Client: The target is a transcription regulator PadR N-terminal domain-containing protein.

Target sequence: MDTEPHLKKFQKELAAGTVSLVLLAVLARSDEPLYGYQIAKRLEQTGDPLLGGRQSALYPVLRNLSAAGLAESHVEPSVAGPPRRYYRITALGRAVLDAWLATWNTTRDTVDSVLKGLPK

Starting minibinder: SFEELYRDIAIFGLEQFAGMRAHGVEDATEEYLKLMDEMREHLTPDEQRALDEFIRRFKEKYQ

Consultant: Every structure and effect on binding discussed here is computed, not measured.

Client: The first candidate makes the binder edits Glu15→Asn and His42→Ser. What happens?

Consultant: They are expected to hurt, so the starting design remains our template, the best so far. Glu15, in helix 1, lies against target Tyr35 and Arg84 and hydrogen-bonds to the backbone of Gly36 and Arg85. The shorter Asn keeps only Arg84, bonding instead to Pro83's backbone. In helix 2, Ser42 gives up histidine's packing on target Ser56 and Ala57. Either loss could matter.

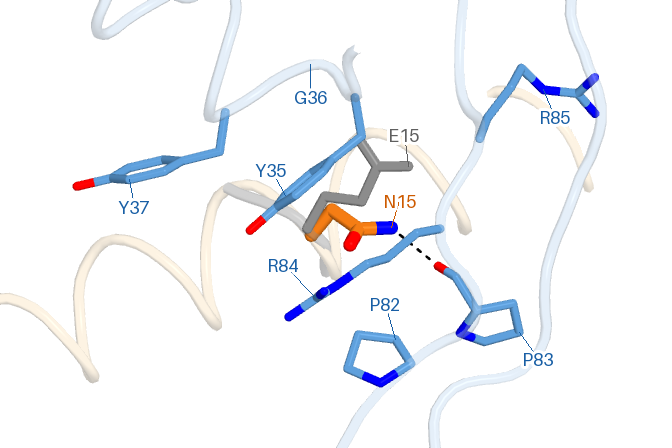
Binder Glu15→Asn, old side chain gray and new orange, with target residues including Tyr35, Pro83 and Arg84 in blue. In every panel, a dashed line is a polar contact in that particular model; a bond that most other predictions lack is treated as absent in the text.

Client: What about Ile9→Trp with Glu15→Trp?

Consultant: That pair is predicted to be very harmful. Ile9 normally rests against target Tyr59, and Glu15 bonds to the target's backbone, but this candidate has no reliable placement. Two bulky rings may simply not fit.

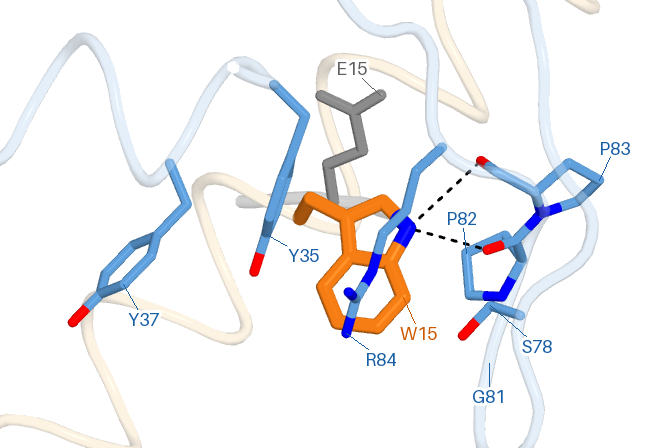
Binder Glu15→Trp near target Tyr35, Tyr37 and Arg84.

Client: And Asp8→Asn with Gln16→Met?

Consultant: These are expected to help, and both enter the template. Binder position 8 trades a salt bridge with target Arg85 for a hydrogen bond, staying against Tyr59. Met16 touches target Tyr37 as Gln did, and its greasier chain may suit that ring better. Binder Met39 also gains contact with Tyr59. Neither edit can be credited alone.

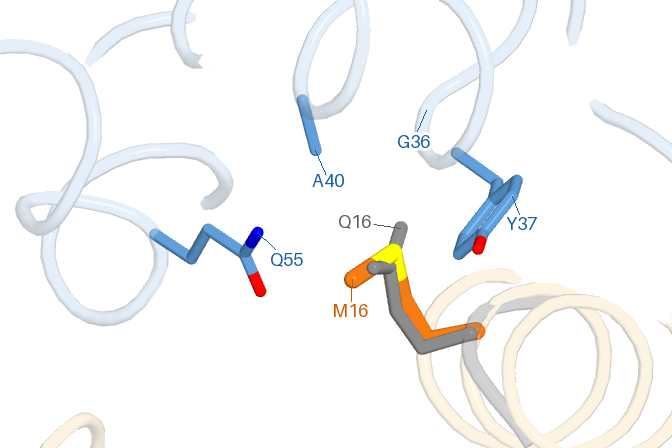
Binder Gln16→Met near target Gly36, Tyr37 and Gln55.

Client: How do Leu35→Gly and Thr44→Ser fare?

Consultant: They are predicted to be neutral, so the template stands. Glycine gives up most of Leu35's contact with target Gln55 and Ser56, while loop residue 44 only grazed target Arg63 anyway. New contacts, including a salt bridge from binder Glu38 to target Arg54, may compensate.

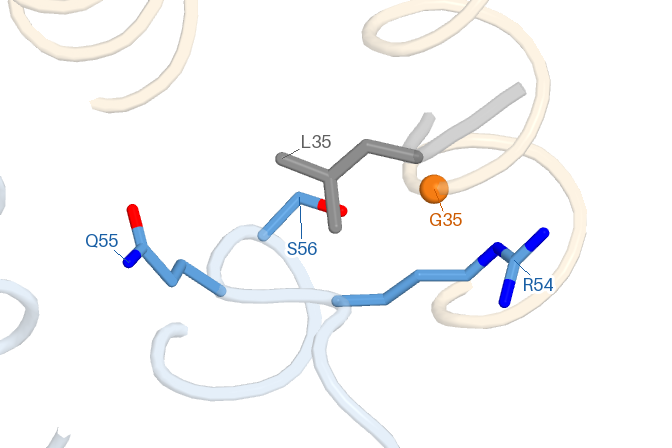
Binder Leu35→Gly near target Arg54, Gln55 and Ser56.

Client: What do Leu14→Val and Met39→Gln do?

Consultant: They are predicted to be harmless, but bring no gain and are dropped. The smaller Val14 still meets target Pro82. Gln39 keeps target Ser56 but loses Tyr59, while binder Phe12 picks up target Gly36.

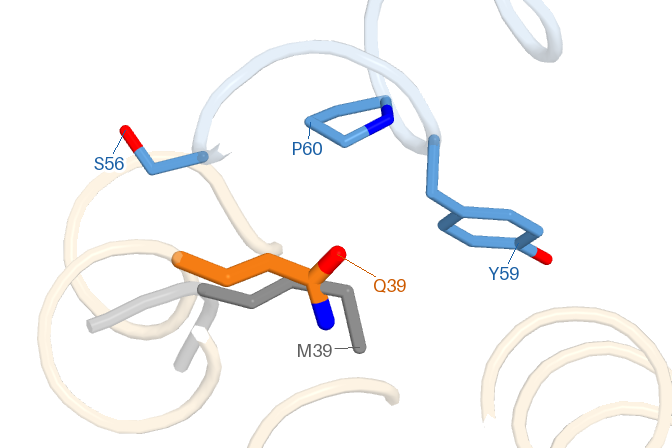
Binder Met39→Gln near target Ser56, Tyr59 and Pro60.

Client: And Phe12→Gln alone?

Consultant: It is expected to hurt badly. Phe12, in helix 1, sits against target Leu58 and Tyr59, and with Gln no convincing complex emerges. This single edit suggests that the patch needs a large hydrophobic partner, which a polar amide cannot supply.

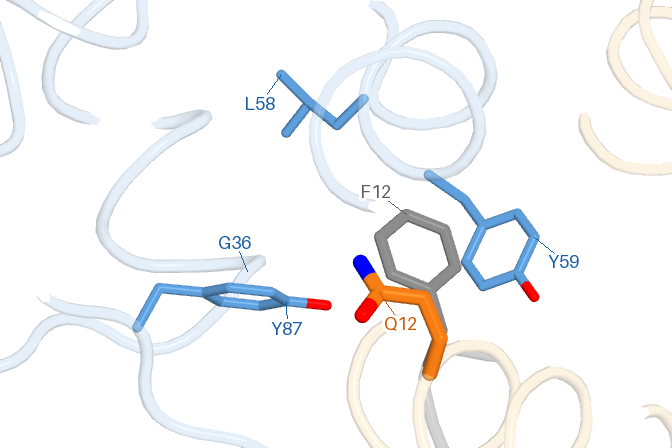
Binder Phe12→Gln near target Leu58 and Tyr59.

Client: What about Ile9→Glu with Ile11→Gln?

Consultant: Together they are predicted to be strongly deleterious. Ile9 covered target Tyr59, and Ile11 met the target's strand at Val75; now the binder's placement is uncertain. Burying polar groups on those surfaces is probably costly, though either edit could be responsible.

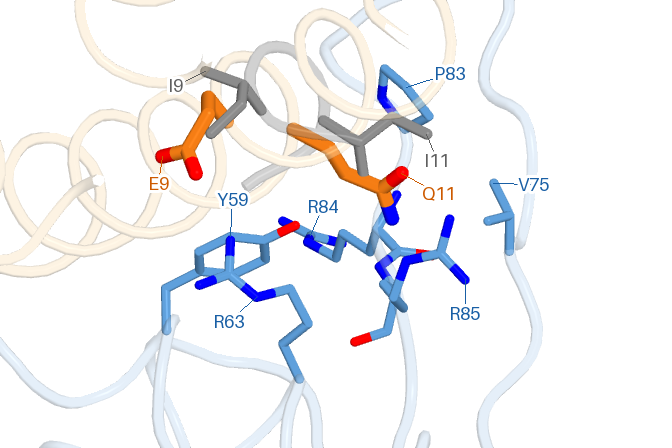
Binder Ile9→Glu and Ile11→Gln near target Tyr59, Val75 and Pro83.

Client: How about Glu15→Asp and Leu43→His?

Consultant: This candidate is expected to hurt binding greatly, and no dependable arrangement is found. Asp keeps the charge but may be too short for Glu15's bonds to the target backbone. His also puts a polar ring where loop residue Leu43 touched target Tyr59.

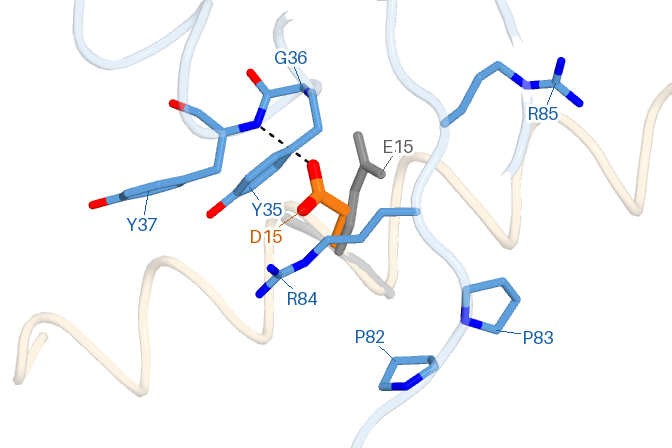
Binder Glu15→Asp near target Tyr35, Gly36, Arg84 and Arg85.

Client: And Leu14→Glu with Glu26→Pro?

Consultant: The pair is predicted to be beneficial and joins the template. Glu14 rests on target Pro82 as Leu did, and binder position 26 has no lasting target contact either way. Proline might stiffen its loop, but the contacts don't explain the gain.

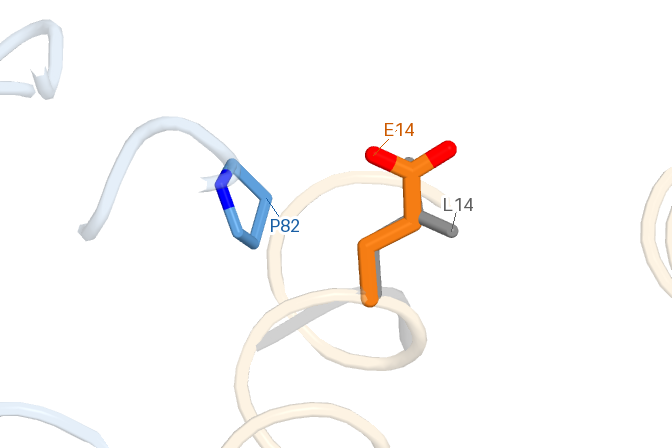
Binder Leu14→Glu beside target Pro82.

Client: What follows from Glu14→Phe and Glu47→Trp?

Consultant: They are predicted to be very harmful, leaving the binding geometry unresolved. Trp cannot replace the salt bridge from Glu47, in helix 3, to target Arg63. That is a plausible cause, though a bulky Phe beside target Pro82 may contribute.

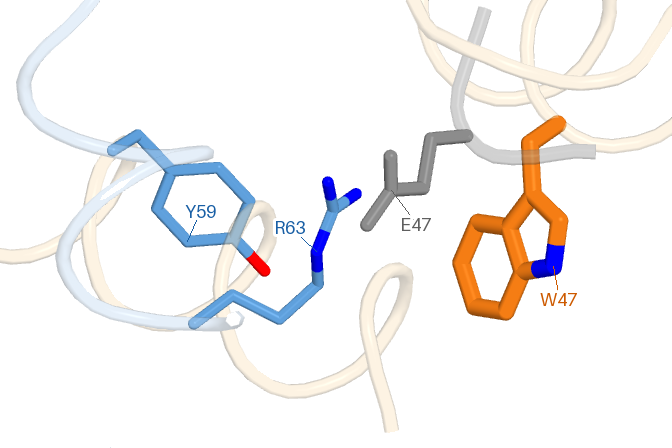
Binder Glu47→Trp, overlaid on the template's pose, near target Tyr59 and Arg63.

Client: And Ile11→Arg with His42→Ile?

Consultant: These are expected to hurt severely, and the binder cannot be placed with confidence. In the template, Ile11 touches target Val75, Pro83, Arg84 and Arg85, where another positive charge could be repelled. Branched Ile may also fit poorly where His42 meets target Ser56, Ala57 and Pro60.

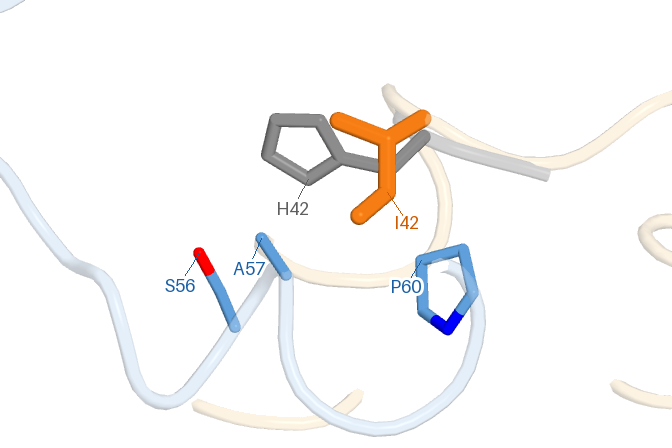
Binder His42→Ile, overlaid on the template's pose, near target Ser56, Ala57 and Pro60.

Client: What does Tyr32→Leu do?

Consultant: It is predicted to be helpful, and the template takes it up. Neither side chain at this helix 2 position makes sustained contact with the target, although binder Asn8 now settles against target Tyr59. The benefit may be indirect, perhaps through how the binder's helices fit together.

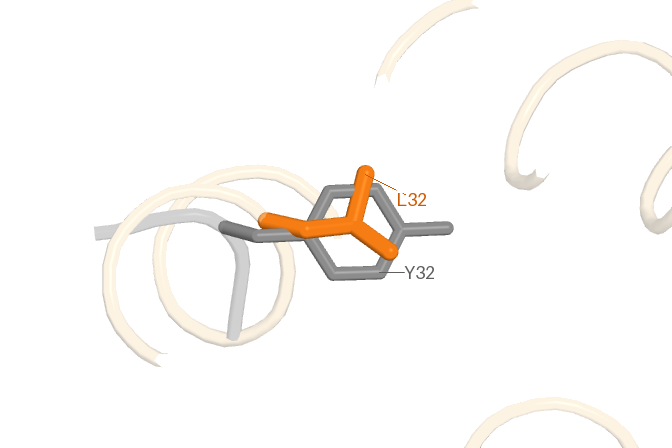
Binder Tyr32→Leu, with no target residue close enough to draw.

Client: How do Glu14→Lys and Leu35→Phe fare?

Consultant: The combination is predicted to be highly deleterious, with no trustworthy bound structure. Lys reverses the charge beside target Pro82, on a stretch that also carries arginines. Phe adds bulk where Leu35 met target Gln55 and Ser56. This candidate cannot separate those effects.

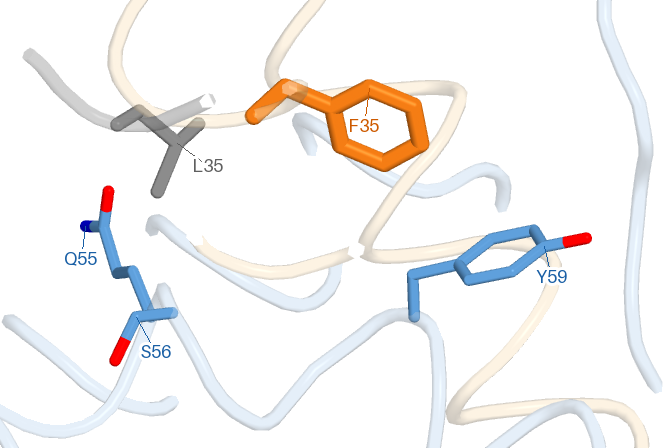
Binder Leu35→Phe, overlaid on the template's pose, near target Gln55, Ser56 and Tyr59.

Client: What about Glu15→Leu with Glu47→Gln?

Consultant: They are expected to hurt a great deal, and the placement becomes uncertain. Leu cannot form Glu15's hydrogen bonds to target Gly36 and Arg85, and uncharged Gln cannot form Glu47's salt bridge to target Arg63. Losing either may be enough.

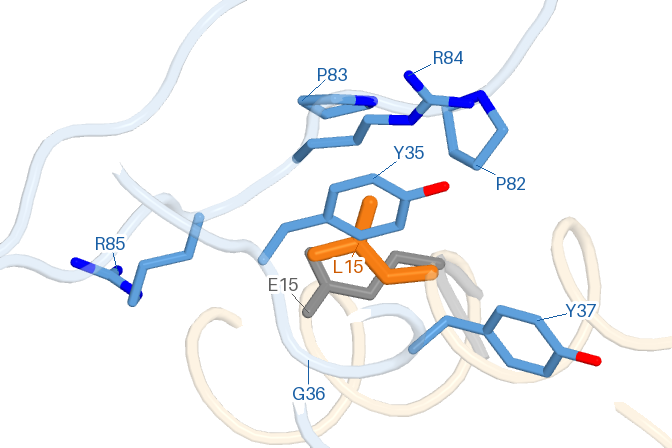
Binder Glu15→Leu, overlaid on the template's pose, near target Gly36, Arg84 and Arg85.

Client: And Gly19→Tyr?

Consultant: That edit is predicted to be very harmful. Gly19, in helix 1, only brushed target Tyr37. The new ring packs against it, but binder Met16 loses its own contact there, so the added bulk may displace a more useful interaction.

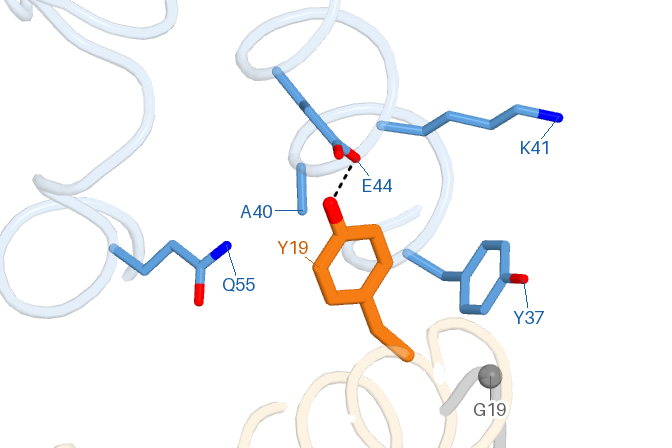
Binder Gly19→Tyr near target Tyr37, Ala40 and Lys41.

Client: How about Gly19→Glu with Leu35→Phe?

Consultant: These are expected to hurt. Glu19 gains packing on target Tyr35 and Tyr37, a hydrogen bond to Tyr35 and a salt bridge to Arg84, while Phe35 keeps leucine's partners, target Gln55 and Ser56. The contacts don't explain the decline; stripping water from the glutamate might cost more than they return.

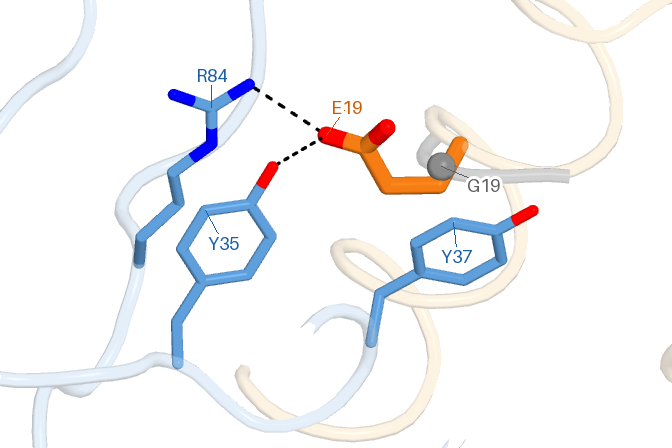
Binder Gly19→Glu near target Tyr35, Tyr37 and Arg84.

Client: And Glu38→Asp?

Consultant: It is predicted to be neutral, leaving the template unchanged. Either acid at this helix 2 position only skims target Ser56, so length seems to matter little.

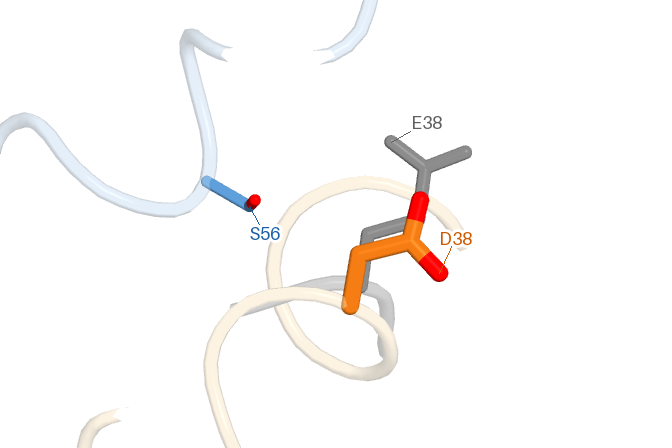
Binder Glu38→Asp beside target Ser56.

Client: Which design comes out best overall?

Consultant: The template carrying Asp8→Asn, Leu14→Glu, Gln16→Met, Glu26→Pro and Tyr32→Leu. Together these edits are expected to help greatly relative to the start, and the interface is modelled with confidence.

Final sequence: SFEELYRNIAIFGEEMFAGMRAHGVPDATEELLKLMDEMREHLTPDEQRALDEFIRRFKEKYQ

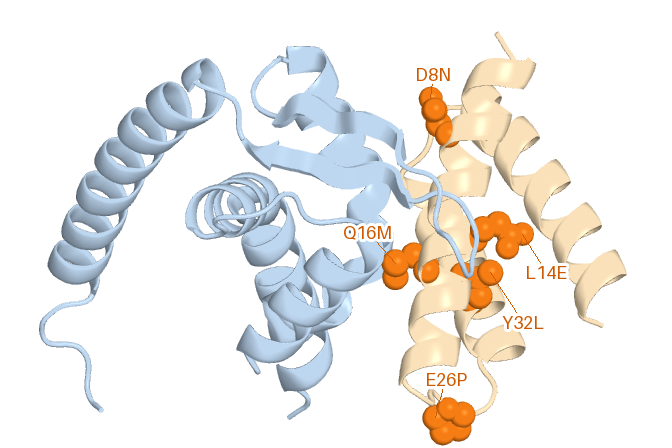
The whole final complex, target pale blue and binder pale orange, with side chains that differ from the start as orange spheres.

Client: So what does this target want from a binder?

Consultant: The predictions favor a hydrophobic face on binder helix 1: Phe12 against target Leu58 and Tyr59, Ile9 on Tyr59, and Ile11 on Val75. Alongside, they favor binder Glu15 reaching the target backbone at Gly36 and Arg85, Met16 on target Tyr37, and Asn8 bonding to target Arg85. Binder His42 and Leu43 cover the target helix around Ser56 to Pro60, and Glu47 pairs with its Arg63. Of these positions, only Phe12 is edited alone, so the others are less certain.

They argue against polar replacements on that hydrophobic face, replacing Glu15 or Glu47, and enlarging Gly19. Binder positions 14, 35, 38 and 39 tolerate some change, and extra contacts do not by themselves mean better predicted binding.